# A nanobody against an AraC family transcriptional regulator

The target was an AraC family transcriptional regulator from Bacteroidota, or possibly one domain of it. The site was mostly helical. It combined a hydrophobic surface, including phenylalanines, a leucine and a tryptophan, with charged residues around its edges.

Target sequence: MNKNYMFNVSVDAFARLTGRSLSGFKRDFSKIFKMAPKQWLKEKRLKEAYYLIKTQDKKPSDIYLDLGFENLSHFYSSFKKKFGITTTEV

The binder was a nanobody (VHH) of 117 residues.

Starting sequence: EVQLVESGGGLVQPGGSLRLSCVGSGRFDIFLFLGWYRQAPGQEPEFLARIWDNGPTEYADSVKGRFTISRDLAKSTVYLQMDYLKPEDTAVYYCNAADVIRARPAWGQGTQVTVSS

Predicted starting complex, target first:
């Protein structure tokens, strides 16, 4: 909730920075990225997780909350859905 | 805190070229887009160019065809190539970013560009 709420607030600020209404920004966002802003953020967080696990040997249990996931089970399922492999296979 | 640092400004003759650089703070930052603005004394800030995270670019009509935004993801750097510079391009040039992690726009401190004989 808090991190999702803060992201929604930032989308309004980013819309104004680009000279767009909020609705226009969301429409253009979907055209540019082919996904909604929440899904885009989730994918960026998963890419960061992959980097931390592969290059810094971080454990998912030590990082998932800092990356904005609600619980570890959701993190594992989202990670596998995105990359096709589990965190231990990285 | 994200830290954006511009460089490459200076004095140049009309018709000349400059390339500005803007270096971000690290590989953990998530920027939805980065861009360039400028402000001359007594004027409102003016949007110049923007590059989105997945590559698309946007330009203000006043600079289209003369300015080119690009980036080097490996160096966390965004560039503004400015060609055919005119005295009217004299301003402080600012890099900015949509800083997703901090939930707010981020701005650099600016670099002066002066186009004069």

Residues are numbered sequentially along each chain, not by an antibody scheme. All structures and binding outcomes here were computed, and none was measured.

In the starting model, the binder's CDR1 placed L32 against target F25, F29, F33 and W40. CDR2 lay over target I32 and F33, with salt bridges to R20 and K44, while CDR3 met target F7, F14, L17 and W40. Each variant was made from the current lead, the best design up to that point, and compared with it.

## Contacts from the three loops

A98E, in CDR3, scored far below the starting design. The alanine had packed against target F14, and with glutamate there the nanobody could not be placed with confidence. A larger, charged side chain was probably hard to accommodate against an aromatic ring, away from water.

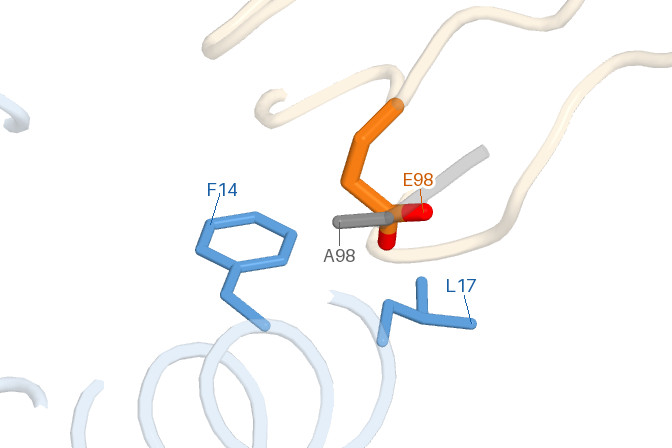
The A98E mutation beside target F14 and L17, with the old side chain in gray, the new one in orange and target residues in blue. These views use one predicted model apiece and draw its polar contacts as dashes; only those that persist from model to model count as bonds in the text.

P56V, in CDR2, was predicted to bind better and became the current lead. Proline had only grazed target I32, whereas valine packed against it. The branched side chain likely provided a better hydrophobic match, though removing proline may also have relaxed the loop.

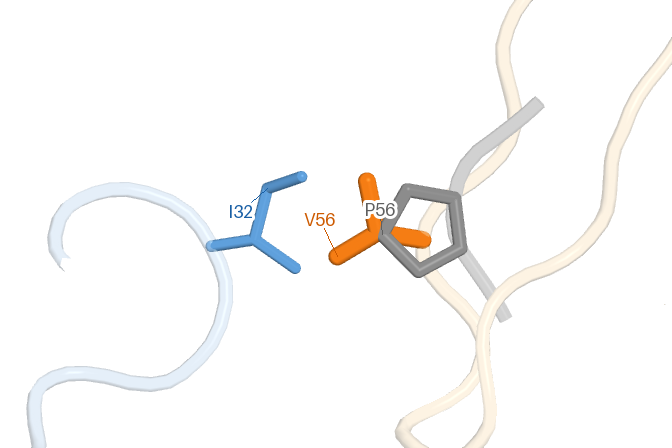
The P56V mutation next to target I32.

With R27S in CDR1, the modelled interface deteriorated. In the current lead, the arginine formed a salt bridge with target E48 and lay against Y51. Serine kept no lasting contact, presumably being too short to reach either. A new contact between binder A103 and target S10 did not make up the difference.

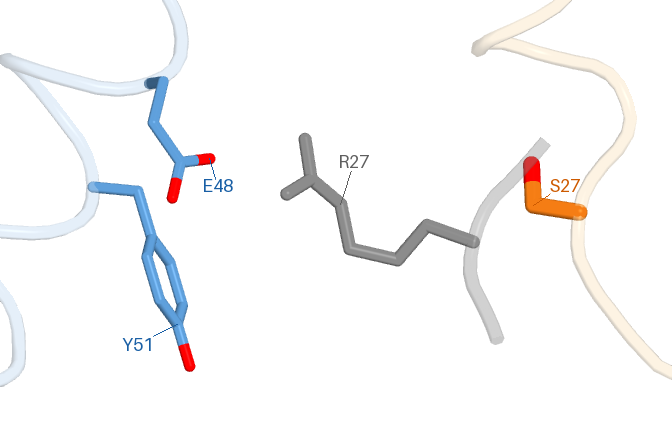
Position 27 in R27S, with target E48 and Y51.

## CDR2 and the surface from R20 to W40

The W52D variant was predicted to bind far worse. Tryptophan had packed against target F25, I32 and F33, and the aspartate variant yielded no reliable binding geometry. The mutation exchanged a broad nonpolar ring for a small charged group, which probably left this hydrophobic cluster poorly covered.

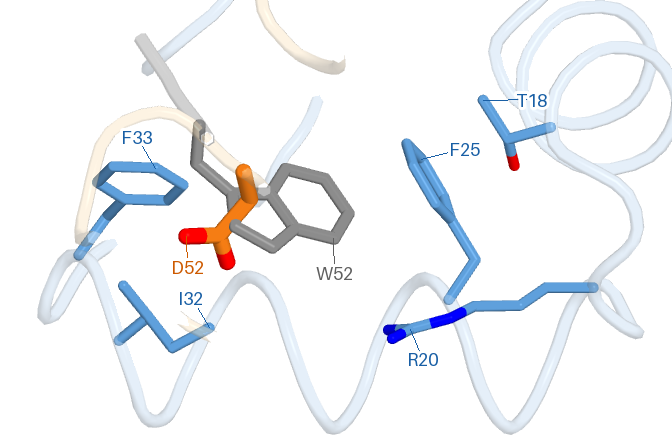
W52D among target T18, R20, F25, I32 and F33.

E58Y also scored far below the current lead. The glutamate had formed a salt bridge with target R20, and no dependable model of the complex emerged with tyrosine. An aromatic ring can stack against arginine, but the result suggested that the negative charge mattered here.

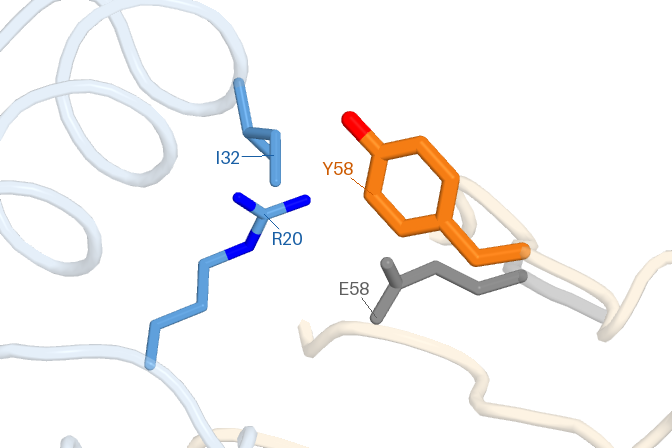
The E58Y substitution with target R20 and I32.

After R50K, the modelled interface deteriorated sharply. Arginine had packed on target T18 despite lying near the like charge of R20. Lysine kept that unfavorable proximity but lost the packing, and the nanobody shifted. Binder L32 and W52 left target F25, and binder Y37 lost its hydrogen bond to the L17 backbone, although binder I101 reached target M6. Arginine's shape therefore seemed to supply something that charge alone did not.

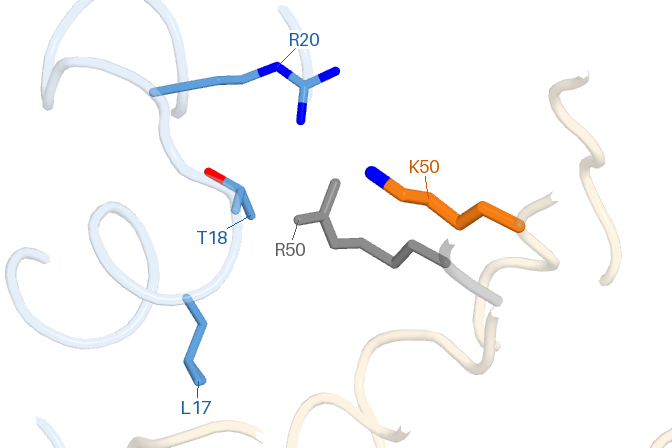
R50K near target L17, T18 and R20.

D53N was predicted to bind far better and became the current lead. Asparagine preserved the packing against target F33 and W40 but gave up the salt bridge to K44. Binder V100 now packed on K44 and made a backbone hydrogen bond to target R45, while binder L32 exchanged target F25 for F14. Binder F33 and Y37 lost their contacts with target L17.

Aspartate and asparagine are nearly the same size, so a neutral amide may simply have been easier to bury beside aromatic rings. A salt bridge does not always repay the cost of stripping water from a charge.

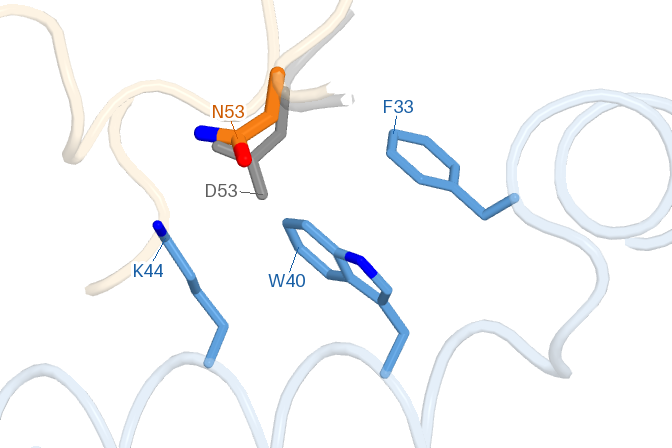
The D53N mutation with target F33, W40 and K44.

## CDR1, CDR3 and the region around K44 and E48

With I30L in CDR1, the modelled interface improved, and this variant was carried forward as the current lead. Isoleucine had hardly reached target E48, but leucine packed against it. Binder F33 also regained target L17, and binder I101 met target L67. Moving the branch one carbon farther from the backbone apparently gave a better fit.

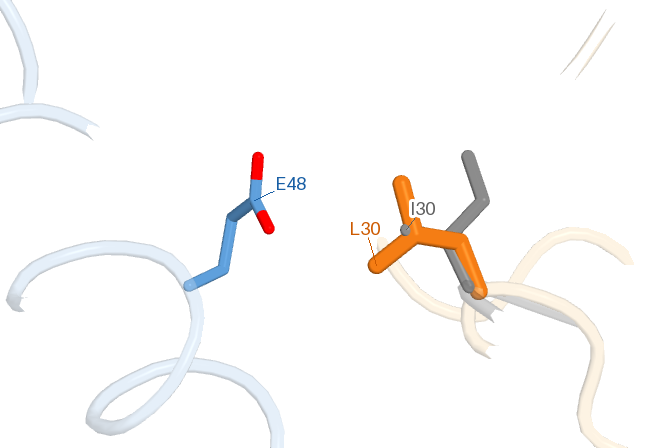
I30L alongside target E48.

I101E, in CDR3, scored far below the new lead. Isoleucine had packed on target E48 and L67 while its backbone hydrogen-bonded to R45. Glutamate instead formed salt bridges with target K3 and K44. Some contacts appeared elsewhere, but the backbone hydrogen bonds from binder D29 to K44 and from V100 to R45 disappeared. The new charge pairs seemed to draw the loop out of a more favorable position.

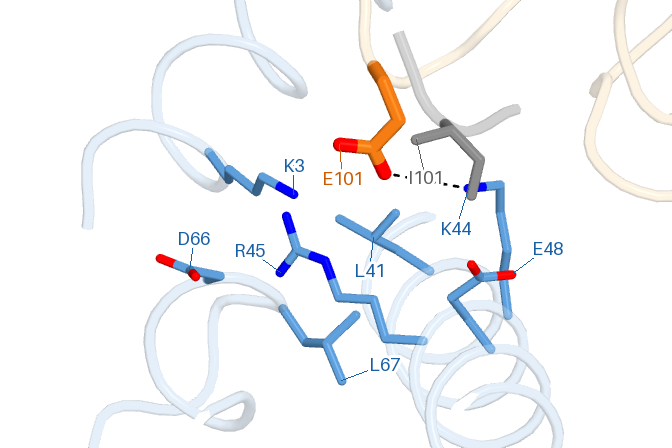
I101E with target K3, L41, K44, R45, E48, D66 and L67.

The neighboring mutation V100Q was predicted to bind far worse. Like valine, glutamine packed on target W40 and K44, but the backbone hydrogen bond to R45 was lost. In CDR1, R27 left target E48 and Y51, and D29 lost its bond to K44. A longer, polar side chain here apparently disturbed the seating of both loops.

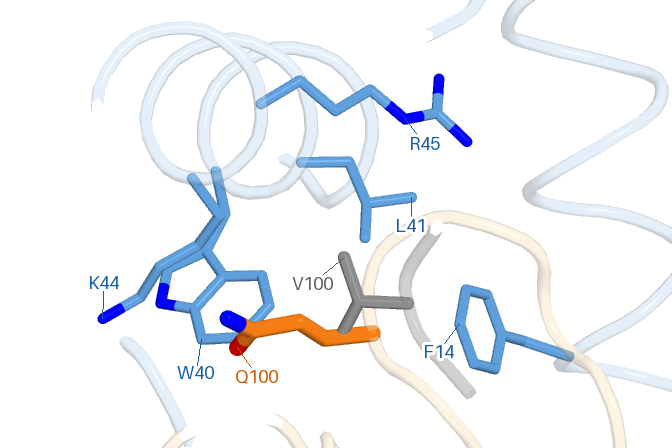
V100Q amid target F14, W40, L41, K44 and R45.

## The hydrophobic surface around L17, F33 and W40

L32I, in CDR1, scored below the current lead. Leucine had contacted target F14, F29, F33 and W40, and isoleucine retained these except for F33. With its branch closer to the backbone, isoleucine probably filled this aromatic pocket less completely.

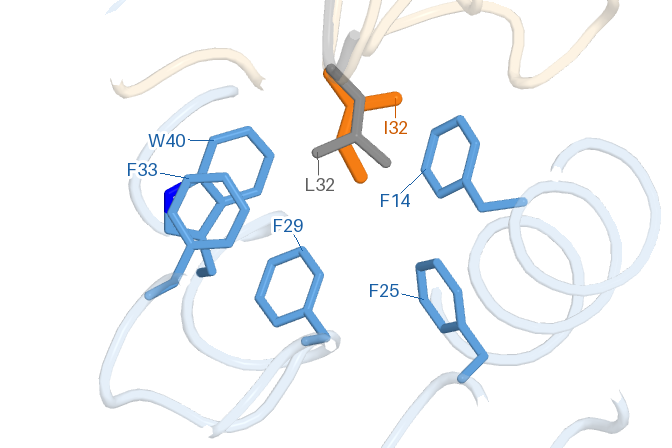
L32I surrounded by target F14, F25, F29, F33 and W40.

With P105Y in CDR3, the modelled interface deteriorated markedly. Tyrosine packed on target L17 just as proline had, so the losses lay elsewhere. Binder F33 separated from L17, and binder I101 lost both target L67 and its backbone bond to R45. The added bulk, or the loss of proline's rigidity, may have displaced the loop.

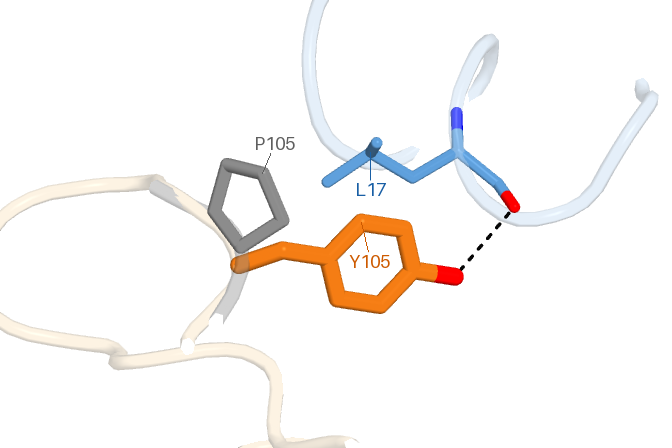
The P105Y substitution at target L17.

N53S, in CDR2, was predicted to bind far worse. Serine only brushed target F33 and W40, where asparagine had packed. Binder D29 and V100 also lost contacts with target K44, and I101 its backbone bond to R45. Taken with D53N, this suggested that neutrality was not enough: the side chain also needed to fill the space.

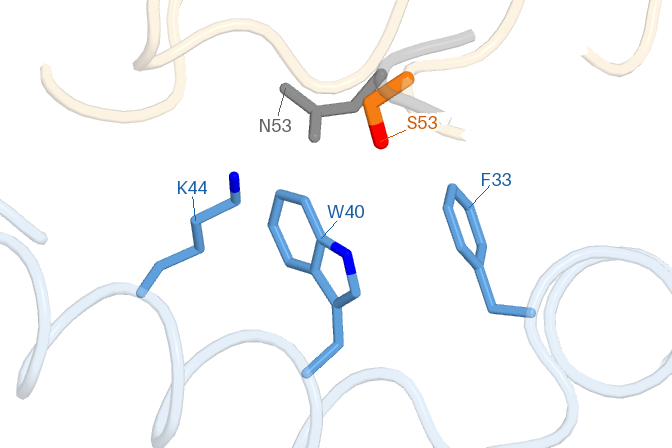
N53S facing target F33, W40 and K44.

P105R scored far below the current lead. Arginine kept proline's packing on target L17 and added a hydrogen bond to its backbone. Other contacts formed too, including a hydrogen bond from binder N53 to target K44. However, binder R50 lost target T18, W52 lost F25 and A98 lost F14. As with tyrosine, a large residue in place of proline seemed to unsettle packing beyond its own position.

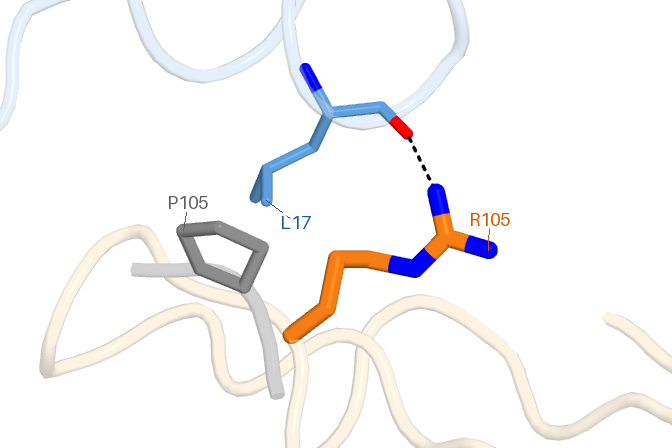
The P105R substitution at target L17.

After N54G in CDR2, the modelled interface deteriorated greatly. Asparagine had hydrogen-bonded to the backbone of target I32 and packed on target F33, whereas glycine made no persistent contact. Removing the side chain eliminated both interactions and may also have loosened the loop.

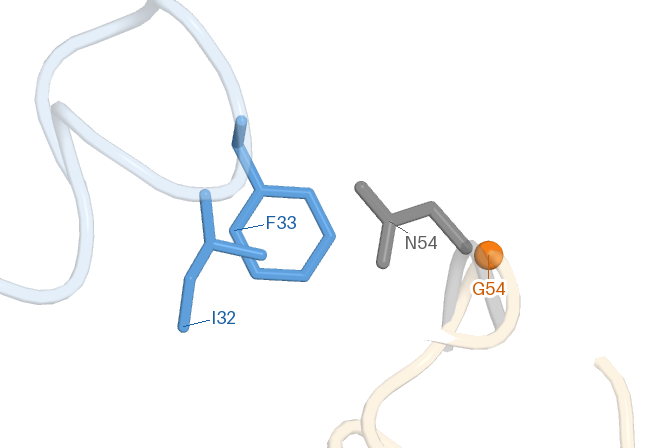
N54G by target I32 and F33.

## The tip of CDR3

The I101L variant was predicted to bind worse. Isoleucine's packing on target E48 and L67 and its backbone bond to R45 gave way to glancing contacts with those residues and D66. Leucine cost less than glutamate had, which suggested that both nonpolar character and branching near the backbone mattered here.

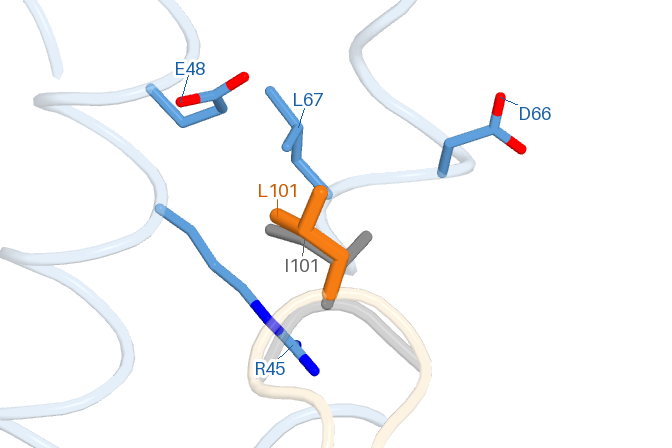
I101L with target R45, E48, D66 and L67.

V100D scored far below the current lead. Aspartate kept the packing on target W40 and K44 and added a salt bridge to K44, but lost valine's backbone bond to R45. Binder I101 gained packing on R45, while binder F33 left target L17. As with glutamine, a polar group seemed ill suited to the space beside W40, even with a charge partner nearby.

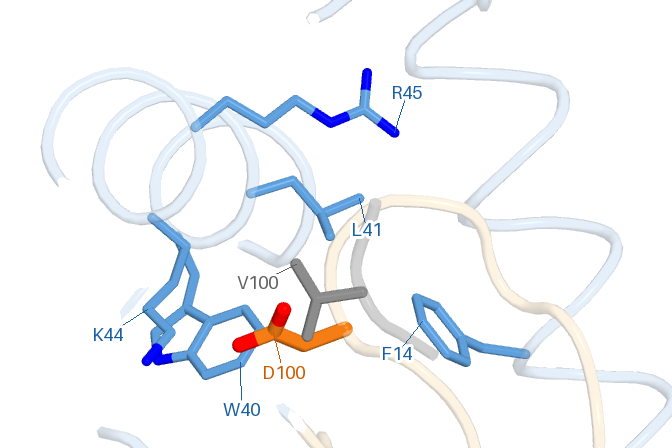
V100D amid target F14, W40, L41, K44 and R45.

V100W was predicted to bind worse, though by less than the polar replacements. Tryptophan preserved valine's contacts, including the backbone bond, and extended the packing to target R45 and E48. Yet binder D29 lost its bond to target K44, L30 left E48 and binder F33 left L17. The large ring probably gained its contacts at the expense of CDR1.

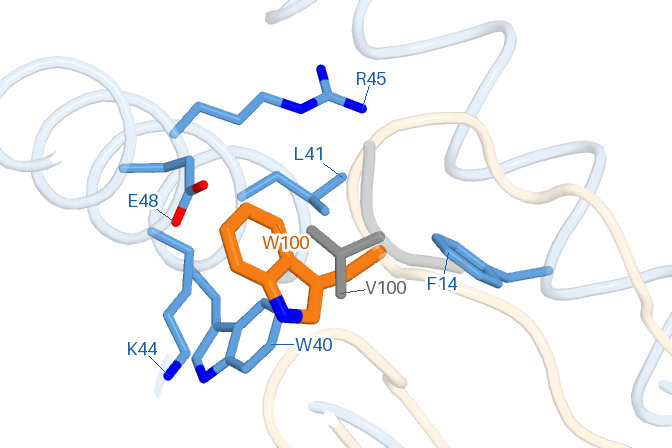
V100W with target F14, W40, L41, K44, R45 and E48.

## The final design

The best design overall was I30L+D53N+P56V, which was predicted to bind far better than the starting nanobody and had a confidently modelled interface.

Final sequence: EVQLVESGGGLVQPGGSLRLSCVGSGRFDLFLFLGWYRQAPGQEPEFLARIWNNGVTEYADSVKGRFTISRDLAKSTVYLQMDYLKPEDTAVYYCNAADVIRARPAWGQGTQVTVSS

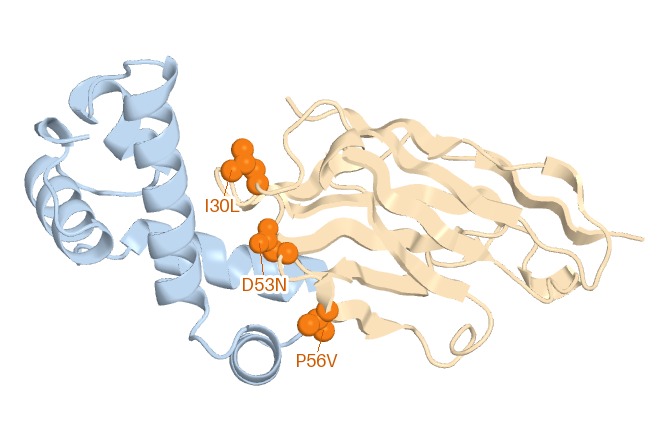
The final complex, with the target in pale blue, the binder in pale orange and side chains that differ from the start as orange spheres.

## What this target wants from a binder

The predictions favored close, uncharged packing on the target's hydrophobic surface. On the binder, this meant leucine at 32 in the aromatic pocket, tryptophan at 52 over target F25, I32 and F33, valine at 56 against I32 and a small alanine at 98 against F14. Asparagine suited both 53, beside target F33 and W40, and 54, where it bonded to the I32 backbone.

Near target K44, R45 and E48, the models preferred binder L30, V100 and I101, with the backbones of the last two bonded to R45. Proline was favored at 105, against target L17. The useful charge pairs were binder R27 with target E48 and binder E58 with target R20, and arginine was preferred to lysine at 50.

The predictions argued against acidic residues at binder positions 52, 53, 98, 100 and 101, even where they formed salt bridges. They also disfavored shrinking 27, 53 or 54 and adding bulk at 100 or 105. Leucine and isoleucine were not interchangeable: the modelled interface favored leucine at 30 and 32, but isoleucine at 101.